# Stepwise mutation of an antibody Fv against the nitrogen regulatory protein P-II

## The target and the starting design

The target was the bacterial nitrogen regulatory protein P-II, a small signalling protein that helps cells match their metabolism to the nitrogen supply. All structures and binding outcomes described here were computed, not measured, and the predictions may be wrong.

Target sequence: MKKIEAIIKPFKLDEVKEALQDIGIQGLSVTEVKGFGRQKGHTELYRGAEYVVDFLPKVKVEVVVQDDMVDGAIEAIVQAARTDKIGDGKIFVSPVDQAIRIRTGESGDDAI

The binder was an antibody Fv, a heavy and a light variable domain. Its residues are always given with their chain and numbered sequentially along it; residues without a chain belong to the target.

Starting design, heavy chain then light chain: VH: EVQLQQSGPELVKPGASVKMSCKASGYTFAEYEMHWVKQKPGQGLEWIGYIFSLLDTIKYNEKFKGKATLTSDKSSSTAYMELSSLTSEDSAVYYCARMRKEDYWGQGTLVTVSA VL: DIVMTQSPATLSVTPGDRVSLSCRASQSINKALHWYRQKSHESPRLLIKYASKLASGIPSRFSGSGSGSDFTLSINSVEPEDVGVYYCQNLLVPPYTFGSGTKLEIK

In silico complex, binder last:
């Protein structure tokens, strides 16, 4: 099992969600985050003082998949989220040692 | 308009290799999986593998590991499949296809292995 | 590997009949199942994607249902042009295996 965390532009969330559902992903989690990177912040005025806003809104999509689905999930996210412009985001893949469905106690691939 | 144009038929001897092509047009080639499918005369479809050129991802059906080699050339929007150590069991039509959300198939490349 | 089992192997029908083709996966593939029709001497053509979504340009007489391991392709009024071999395909995990096919014939 692997956890896939995709940090993407917020307006791409619906496309990424649809793409993951289409390849058989039944559940995912979404978190609002702030990102800093090559899509630099911008300058704002507050009470006549200029200051830099370094972080931009992003969305983190989180899903756990069986090993055989990892490459397909990565491809679906990349295809759906890509604008070919700065700030398209990143995908992180990490191992998951154990998954447990709280209601039933099912574990491993049966729990995801 | 999306099109997948495959190379022409091949007549080859046992033990040889053959390399066929699939030229894509009408979309951004690297951003989509290119699948390869085998169909022996009068028989069903066998999935061989795919290449996803943007990330350099290649997946094979284990049955075809060592038999098929998938490559691509992003600059020419062309996918390739090479079949090695040919036997009569490799005589088939070979399709390239873009699958999943939208469906596009090449016209097929006939490979005939004959002494 | 996920084995895709199709039944019947051959189906002979009269134009206007309602028909159902069965596809069973050896383990759950959720809704990651596509249906294709291949006419003689042609490339396969997608009919139904993701178990139940009609592909672009496909007549509404075609429909798909099912989830998990049991799937059905229905044609509510068969036309002579529907002659061909119908394949289901697993697209959840590699290898992306096809079923053995159902040949549809007109009596």
């Amino acid at each position: 099992m692997k956890k896939i965390e995709a940090i993407i532009k917020p307006f791409k969330l619906d496309e990424v969600k649809e793409a993951l559902q289409d390849i058989g992903i039944q559940g995912l989690s979404v978190t609002e985050v702030k990102g800093f990177g090559r899509q630099k912040g911008h300058t704002e005025l507050y009470r006549g003082a200029e200051y830099v806003v370094d972080f931009l809104p992003k969305v983190k999509v989180e899903v756990v998949v069986q090993d055989d689905m990892v490459d397909g999930a990565i491809e679906a996210i990349v295809q759906a989220a890509r604008t070919d412009k700065i700030g398209d985001g990143k995908i992180f893949v990490s191992p998951v040692d154990q998954a447990i469905r709280i209601r039933t106690g099912e574990s491993g691939d049966d729990a995801i | 308009e999306v099109q997948l144009q495959q190379s022409g038929p091949e007549l080859v001897k046992p033990g040889a290799s053959v390399k066929m092509s699939c030229k894509a047009s009408g979309y951004t080639f690297a951003e989509y999986e290119m699948h390869w499918v085998k169909q022996k005369p009068g028989q069903g479809l066998e999935w061989i593998g795919y290449i996803f050129s943007l990330l350099d991802t290649i997946k094979y059906n284990e049955k075809f590991k060592g038999k098929a080699t998938l490559t691509s050339d992003k600059s020419s929007s062309t996918a390739y499949m090479e079949l090695s150590s040919l036997t009569s069991e490799d005589s088939a039509v070979y399709y390239c296809a873009r699958m999943r959300k939208e469906d596009y198939w090449g016209q097929g490349t006939l490979v005939t292995v004959s002494a | 590997d996920i084995v895709m089992t199709q039944s019947p192997a051959t189906l002979s029908v009269t134009p206007g009949d309602r028909v159902s083709l069965s596809c069973r996966a050896s383990q759950s593939i959720n809704k990651a199942l596509h249906w294709y029709r291949q006419k003689s001497h042609e490339s396969p053509r997608l009919l139904i994607k993701y178990a139940s979504k009609l592909a672009s340009g496909i007549p509404s007489r075609f429909s798909g249902s099912g989830s998990g391991s049991d799937f059905t392709l229905s044609i509510n009024s068969v036309e002579p042009e529907d002659v061909g071999v119908y394949y289901c395909q697993n697209l959840l995990v590699p290898p992306y295996t096809f079923g053995s096919g159902t040949k549809l014939e007109i009596k």

In its modelled pose, the heavy chain lay along a target helix carrying D71, E75 and Q79. Heavy Y32 packed against Q79, heavy Y50 and F52 against E75, and heavy K59 formed a salt bridge with D71. Heavy E31 paired with R82, in a loop beyond the helix, while heavy E33 sat close to E75, acid facing acid. The light chain covered a neighbouring part of the target: light K53 formed a salt bridge with D22, light N30 reached the loop at G24 and Q26, and light L92 and V93 packed around M69. Each mutant below was compared with the current lead, the best design up to that point.

## Heavy Y32E and heavy F52L

This mutant paired heavy Y32E with heavy F52L, and computed binding went down sharply. The starting design remained the current lead. Two aromatic contacts were at stake, heavy Y32 on Q79 and heavy F52 on E75. The model settled on no trustworthy arrangement for the mutant, so its new contacts cannot be read. One plausible reason is that heavy E32 added negative charge near the acidic E75, but the two mutations were not separated.

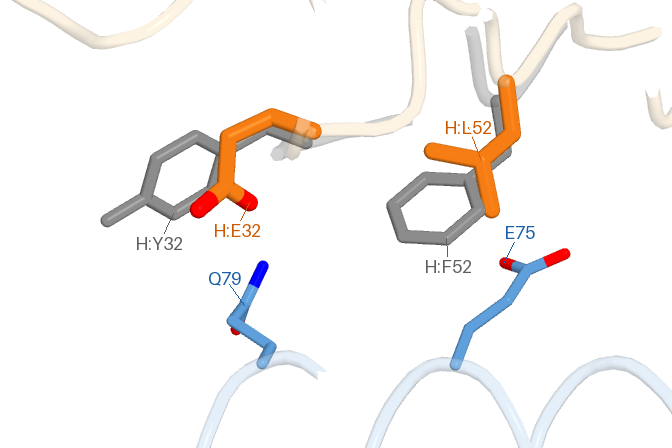
Close-up of heavy F52L and heavy Y32E, with the mutant laid onto the earlier design's pose and target residues E75 and Q79 drawn; old side chains are gray, new ones orange and the target's residues blue. In every panel, a dashed line is a polar contact in that particular model; the text counts only contacts that most of the models share.

## Heavy Y32H and light K53T

Heavy Y32H was combined with light K53T, and predicted binding was essentially unchanged, so the current lead stayed in place. Heavy H32 replaced the tyrosine's packing on Q79 with a hydrogen bond to the same residue. Light T53 lost the salt bridge to D22 and made no lasting contact of its own. Perhaps the new polar contact offset the lost charge pair, although the pair of mutations cannot show this.

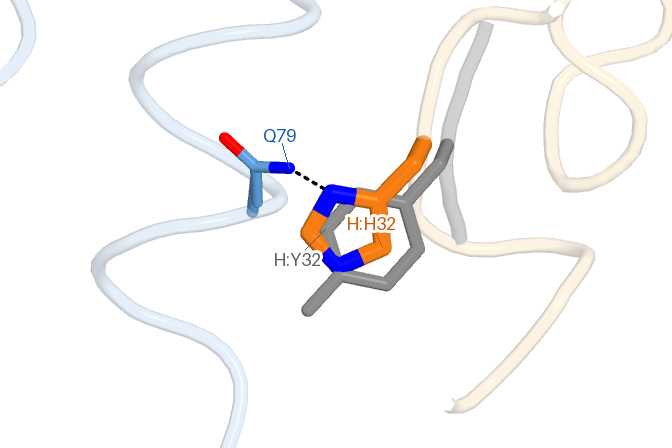
Close-up of heavy Y32H, with target residue Q79 drawn.

## Light N30Q

Light N30Q, tested alone, left computed binding about where it was, and the mutation was not carried forward. Light N30 had hydrogen-bonded through its side chain to the backbone of G24 and packed on Q26. The longer glutamine kept the same amide chemistry but only skimmed G24, I25 and Q26. The lost contacts had apparently contributed little to the prediction.

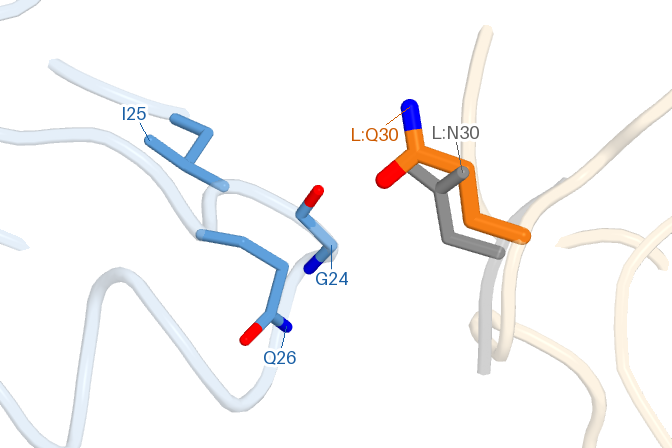
Close-up of light N30Q, with target residues G24, I25 and Q26 drawn.

## Heavy Y32R and heavy K101L

The mutant with heavy Y32R and heavy K101L was predicted to boost binding, and it became the current lead. Heavy R32 still packed on Q79. The larger change was at heavy 101, where the lysine had come only marginally near E18 and the leucine packed on A19, I23 and A76. Heavy R100 also gained packing on G72 and a hydrogen bond to its backbone, heavy F52 reached Q79, and heavy E31 lost its backbone hydrogen bond to Q79. Greasy leucine suits a greasy patch, a likely part of the gain, but the share of each mutation is unknown.

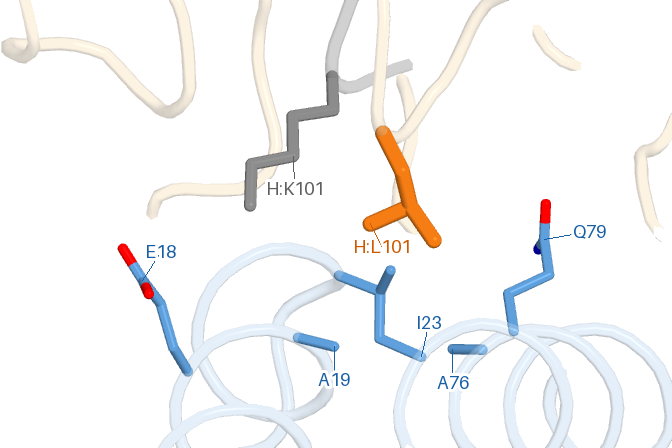
Close-up of heavy K101L, with target residues E18, A19, I23, A76 and Q79 drawn.

## Heavy E31Y

Heavy E31Y, a single mutation, was expected to enhance affinity and was carried forward in the new current lead. The glutamate had formed a salt bridge with R82 but also lay near D84, which has the same charge. The tyrosine gave up the salt bridge and packed on both V78 and R82. Around it, heavy T28 gained a hydrogen bond to R82 and heavy R32 a salt bridge with E75, while heavy Y50 let go of E75 and heavy F52 of Q79. The likely reason is that a broad aromatic ring suited this mixed surface better than an acid with a like charge nearby.

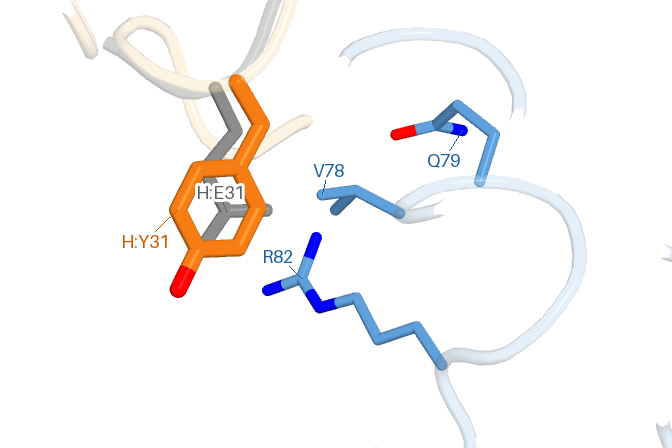
Close-up of heavy E31Y, with the old binder laid onto the new pose and target residues V78, Q79 and R82 drawn.

## Light L92S

With light L92S alone, computed binding went down, and the current lead was kept. Light L92 had packed on G24; the smaller, polar serine just brushed M69. Nearby, light N30 lost its hydrogen bond to the backbone of G24 and light V93 its packing on M69, and heavy R32 no longer packed on Q79. The loss of greasy bulk at light 92 probably explains much of the decline.

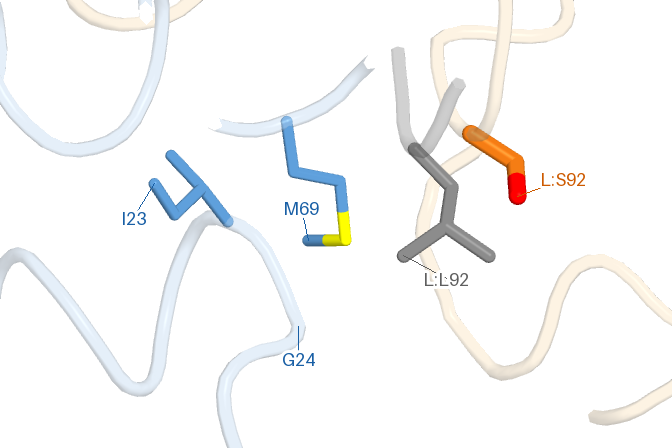
Close-up of light L92S, with target residues I23, G24 and M69 drawn.

## Heavy Y31L and light A32Y

Heavy Y31L and light A32Y together were predicted to diminish binding greatly, and neither was retained. In the current lead, heavy Y31 packed on V78 and R82, whereas light A32 was only loosely placed near D22 and I23. No reliable pose emerged for the mutant, so its contacts explain nothing directly. Leucine lacks the aromatic ring of tyrosine, which may have mattered, but the bulky new light Y32 could equally have been at fault.

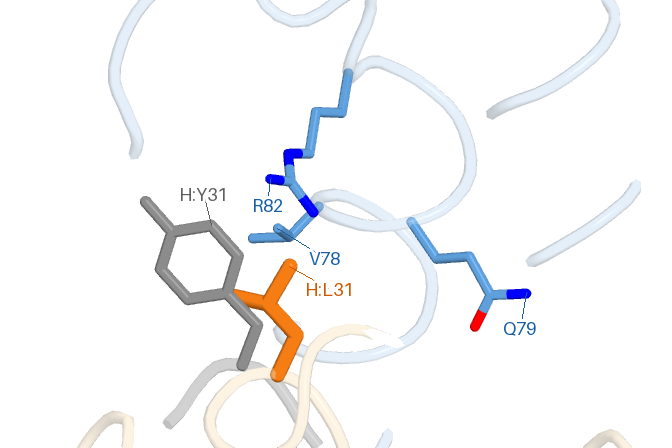
Close-up of heavy Y31L, with target residues V78, Q79 and R82 drawn.

## Heavy F52Y and heavy R100V

Joining heavy F52Y to heavy R100V was expected to reduce affinity, so the current lead stood. Heavy Y52 kept its packing on D71 and E75 and added a side-chain hydrogen bond to the backbone of E75, but lost I74. Heavy R100 had packed on I23 and formed a salt bridge with E75; the uncharged valine came only slightly near either. Losing that charge pair is the more probable cause, though the mutations were made together.

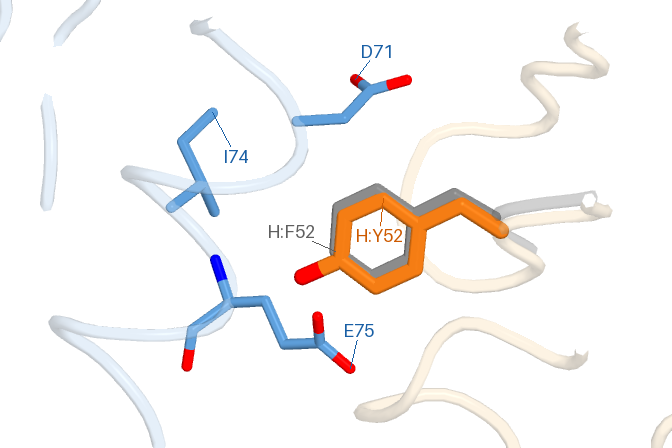
Close-up of heavy F52Y, with target residues D71, I74 and E75 drawn.

## Heavy E33D and heavy L101T

Heavy E33D was made with heavy L101T, and computed binding dropped; the current lead was unchanged. Heavy D33 kept the backbone hydrogen bond to E75 and the unfavourable closeness to its charge, but lost the glutamate's side-chain hydrogen bond to the backbone of G72. Heavy L101 had packed on E75 and Q79, and the threonine held no steady contact. A shorter acid and a smaller, more polar side chain both plausibly cost something here, in proportions that cannot be told.

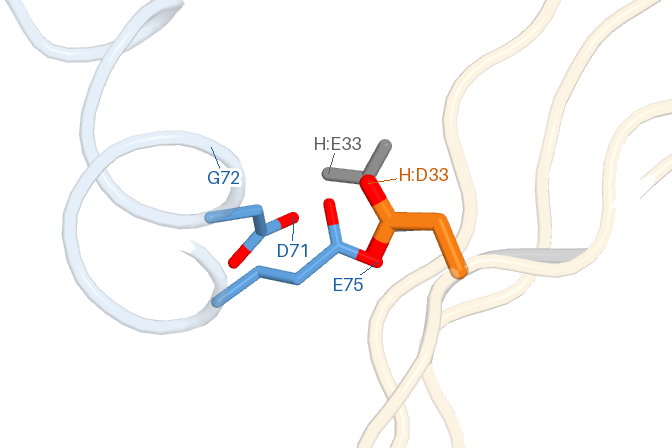
Close-up of heavy E33D, with target residues D71, G72 and E75 drawn.

## Heavy L101I and light N30D

The mutant carrying heavy L101I and light N30D had much weaker predicted binding than the current lead, which was retained. Before the change, heavy L101 packed on E75 and Q79, and light N30 hydrogen-bonded to Q26 and to the backbone of G24. The mutant gave no dependable pose. Isoleucine is close to leucine in size and greasiness, so the new negative charge at light 30 is the likelier suspect, but this remains unproven.

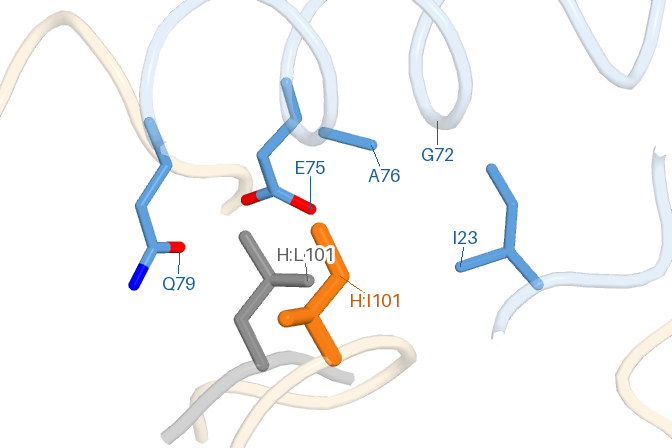
Close-up of heavy L101I, with target residues I23, G72, E75, A76 and Q79 drawn.

## Heavy L55M and light Y50H

Heavy L55M plus light Y50H made almost no difference to computed binding, and the current lead was kept. Heavy M55 held the leucine's packing on I74 and added D71. Light H50 still packed on D22 and gained a side-chain hydrogen bond to its backbone, but dropped the tyrosine's contact with I23. Gains and losses were both small, consistent with the level result.

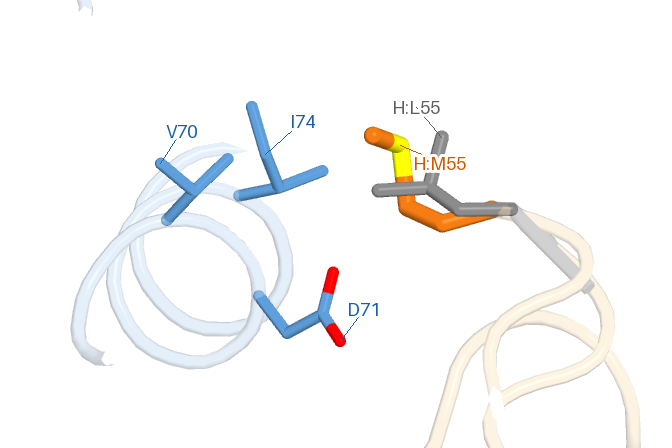
Close-up of heavy L55M, with target residues V70, D71 and I74 drawn.

## Light L92Y

Light L92Y, on its own, gave predicted binding level with the current lead and was not adopted. The tyrosine packed on M69 as well as G24, light N30 gained packing on G24, and light A32 on I23. These extra contacts brought no predicted benefit, and the contacts do not show why.

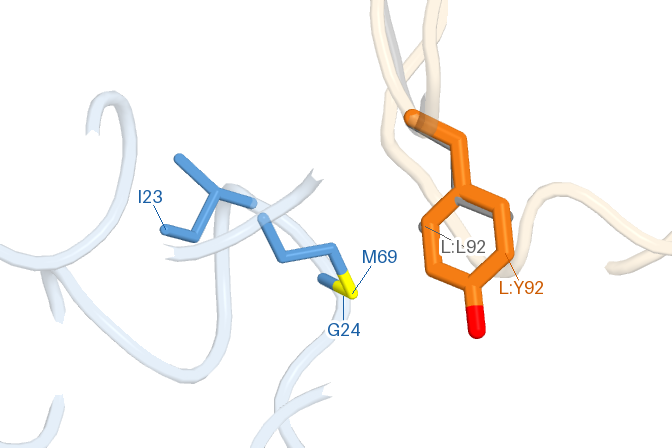
Close-up of light L92Y, with target residues I23, G24 and M69 drawn.

## Heavy E33M and light A32V

Heavy E33M and light A32V together were predicted to boost binding, and both entered the new current lead. Heavy M33 packed on D71 and E75 and kept the backbone hydrogen bond to E75, though the side-chain bond to G72 was gone. Light V32 packed on I23, which the alanine had only approached. Several contacts were lost: heavy R100's salt bridge with E75, light N30's hydrogen bond to G24 and light Y50's packing on I23. Removing a negative charge from beside two acids probably helped, but light A32V may share the credit.

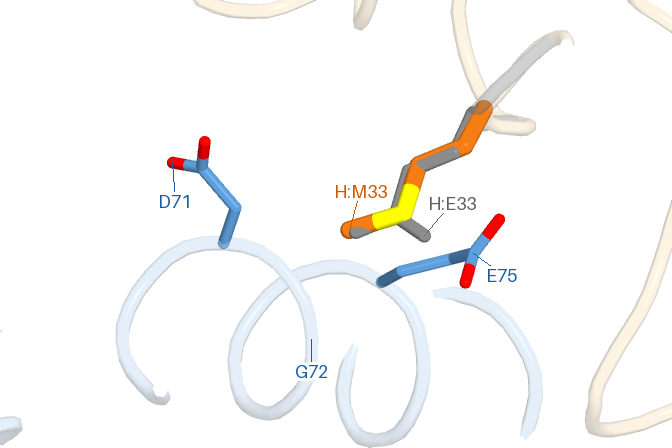
Close-up of heavy E33M, with target residues D71, G72 and E75 drawn.

## Heavy R32K and light L92Y

Putting heavy R32K together with light L92Y left computed binding nearly flat, and the current lead held. Heavy R32 had packed on E75 and Q79 and paired with E75; the lysine kept only a hydrogen bond to Q79. Light Y92 packed on G24 and M69, where the leucine now made only slight contact. The added aromatic packing may have balanced the weakened charge contact.

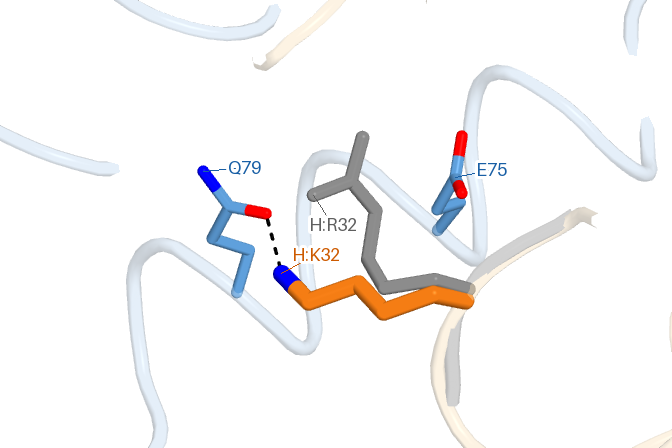
Close-up of heavy R32K, with target residues E75 and Q79 drawn.

## Heavy F52Y and heavy L101I

Heavy F52Y was tested again, now with heavy L101I, and predicted binding barely moved; the current lead was retained. Heavy Y52 kept the phenylalanine's packing on D71, I74 and E75 and added a side-chain hydrogen bond to the backbone of E75. Heavy I101 packed on Q79 just as the leucine had. Such similar side chains and contacts fit an even result.

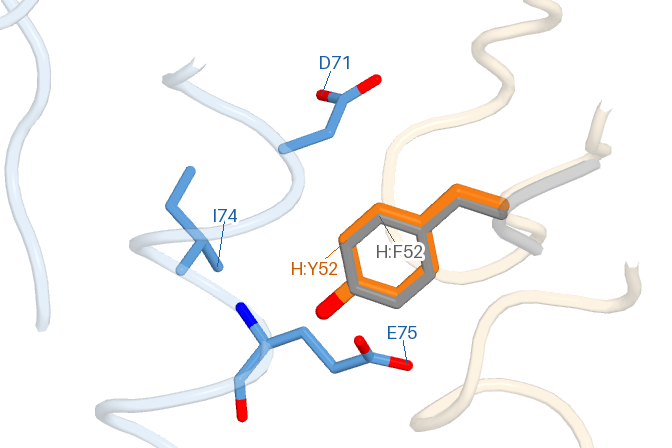
Close-up of heavy F52Y, with target residues D71, I74 and E75 drawn.

## Heavy R32W and light L92H

For heavy R32W with light L92H, computed binding was again about equal, and neither mutation was carried forward. Heavy W32 packed on Q79 but lost the salt bridge with E75. Light H92 stayed as loosely placed as the leucine. Heavy Y31 exchanged its packing on V78 for a backbone hydrogen bond to Q79, and light N30 packed on G24. The large aromatic surface perhaps made up for the lost charge.

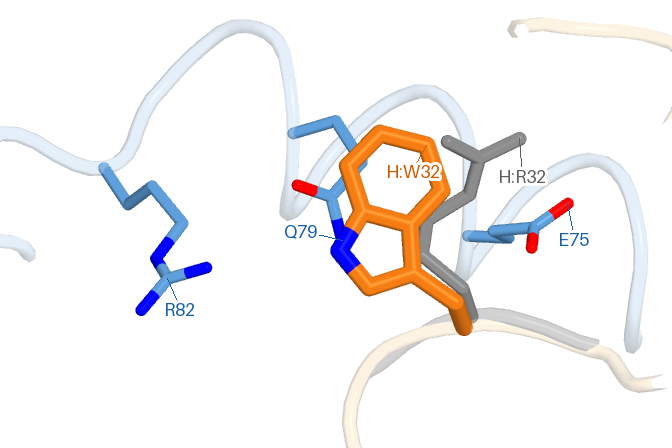
Close-up of heavy R32W, with target residues E75, Q79 and R82 drawn.

## Light L92F

Light L92F alone produced no appreciable change in predicted binding, so the leucine stayed. The phenylalanine packed on G24 and M69, and light N30 gained packing on G24. As the contacts increased without a predicted gain, they do not explain the result.

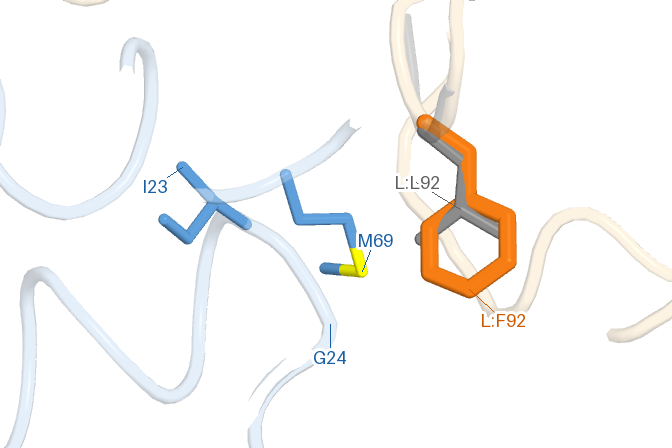
Close-up of light L92F, with target residues I23, G24 and M69 drawn.

## Heavy L55Y and light Y50W

The mutant with heavy L55Y and light Y50W was predicted to bind about as well as the current lead, which was not replaced. Heavy Y55 kept the packing on I74 and added both packing and a hydrogen bond to D71. Light W50 packed on I23 as well as D22. Why these additions brought no predicted gain is not evident from the contacts.

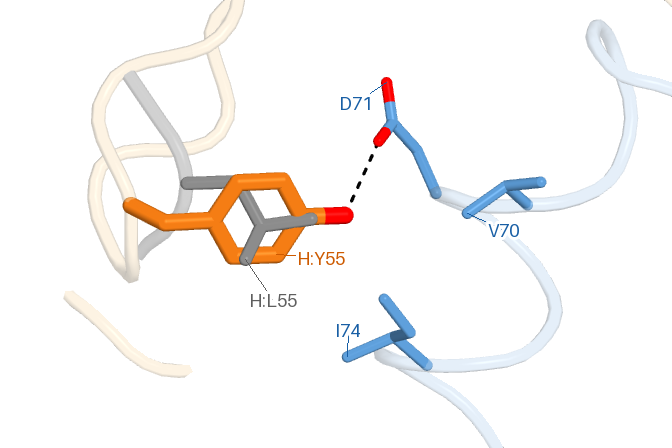
Close-up of heavy L55Y, with target residues V70, D71 and I74 drawn.

## The best design overall

The best design was the lead formed with heavy E33M and light A32V. It differed from the starting design by heavy E31Y, Y32R, E33M and K101L and light A32V, and its predicted binding was far stronger.

Best design, heavy chain then light chain: VH: EVQLQQSGPELVKPGASVKMSCKASGYTFAYRMMHWVKQKPGQGLEWIGYIFSLLDTIKYNEKFKGKATLTSDKSSSTAYMELSSLTSEDSAVYYCARMRLEDYWGQGTLVTVSA VL: DIVMTQSPATLSVTPGDRVSLSCRASQSINKVLHWYRQKSHESPRLLIKYASKLASGIPSRFSGSGSGSDFTLSINSVEPEDVGVYYCQNLLVPPYTFGSGTKLEIK

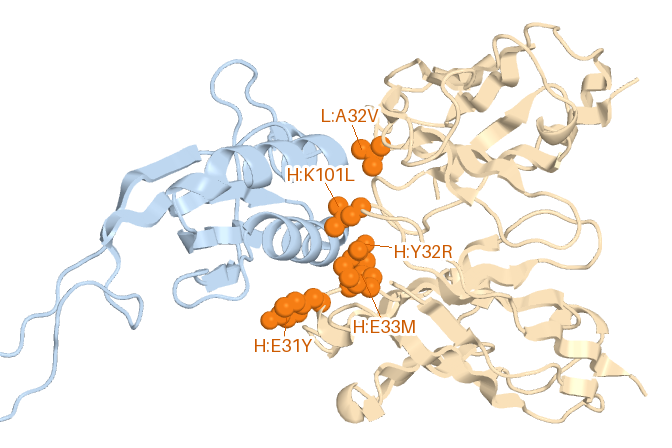
The whole final complex, with the target in pale blue, the binder in pale orange and the side chains that differ from the start as orange spheres.

## What this target wants from a binder

The predictions favor a heavy chain that lays greasy and aromatic side chains along the helix from D71 to Q79 and keeps negative charge away from its acids. The clearest position was heavy 31, where tyrosine, tested alone, outranked glutamate by packing on V78 and R82; leucine fared badly, but only alongside another mutation. At heavy 33, methionine beside D71 and E75 was favored over the acids, with some doubt because its partner changed too.

Heavy 101 appears to need a greasy side chain. Leucine came in with a gain and threonine with a loss, while isoleucine was level in one pairing and poor in another that also put an acid at light 30. Heavy 52 is best kept aromatic, with phenylalanine and tyrosine both workable. Heavy 32 was tolerant: arginine served in the best design, lysine and tryptophan matched it, and only glutamate coincided with a steep fall. Keeping arginine at heavy 100 seems prudent, since valine there accompanied a decline.

On the light chain, position 92 needs bulk: serine alone lowered predicted binding, while tyrosine and phenylalanine alone merely equalled leucine. Valine at light 32 suits I23, though its own contribution was never isolated. Heavy 55 and light 50 accepted varied side chains without predicted gain. The salt bridge from light K53 to D22 fits the target's charge, yet its loss in one paired mutant cost nothing visible. What the predictions most advise against is new acid facing this acidic surface, and small polar side chains where greasy ones pack.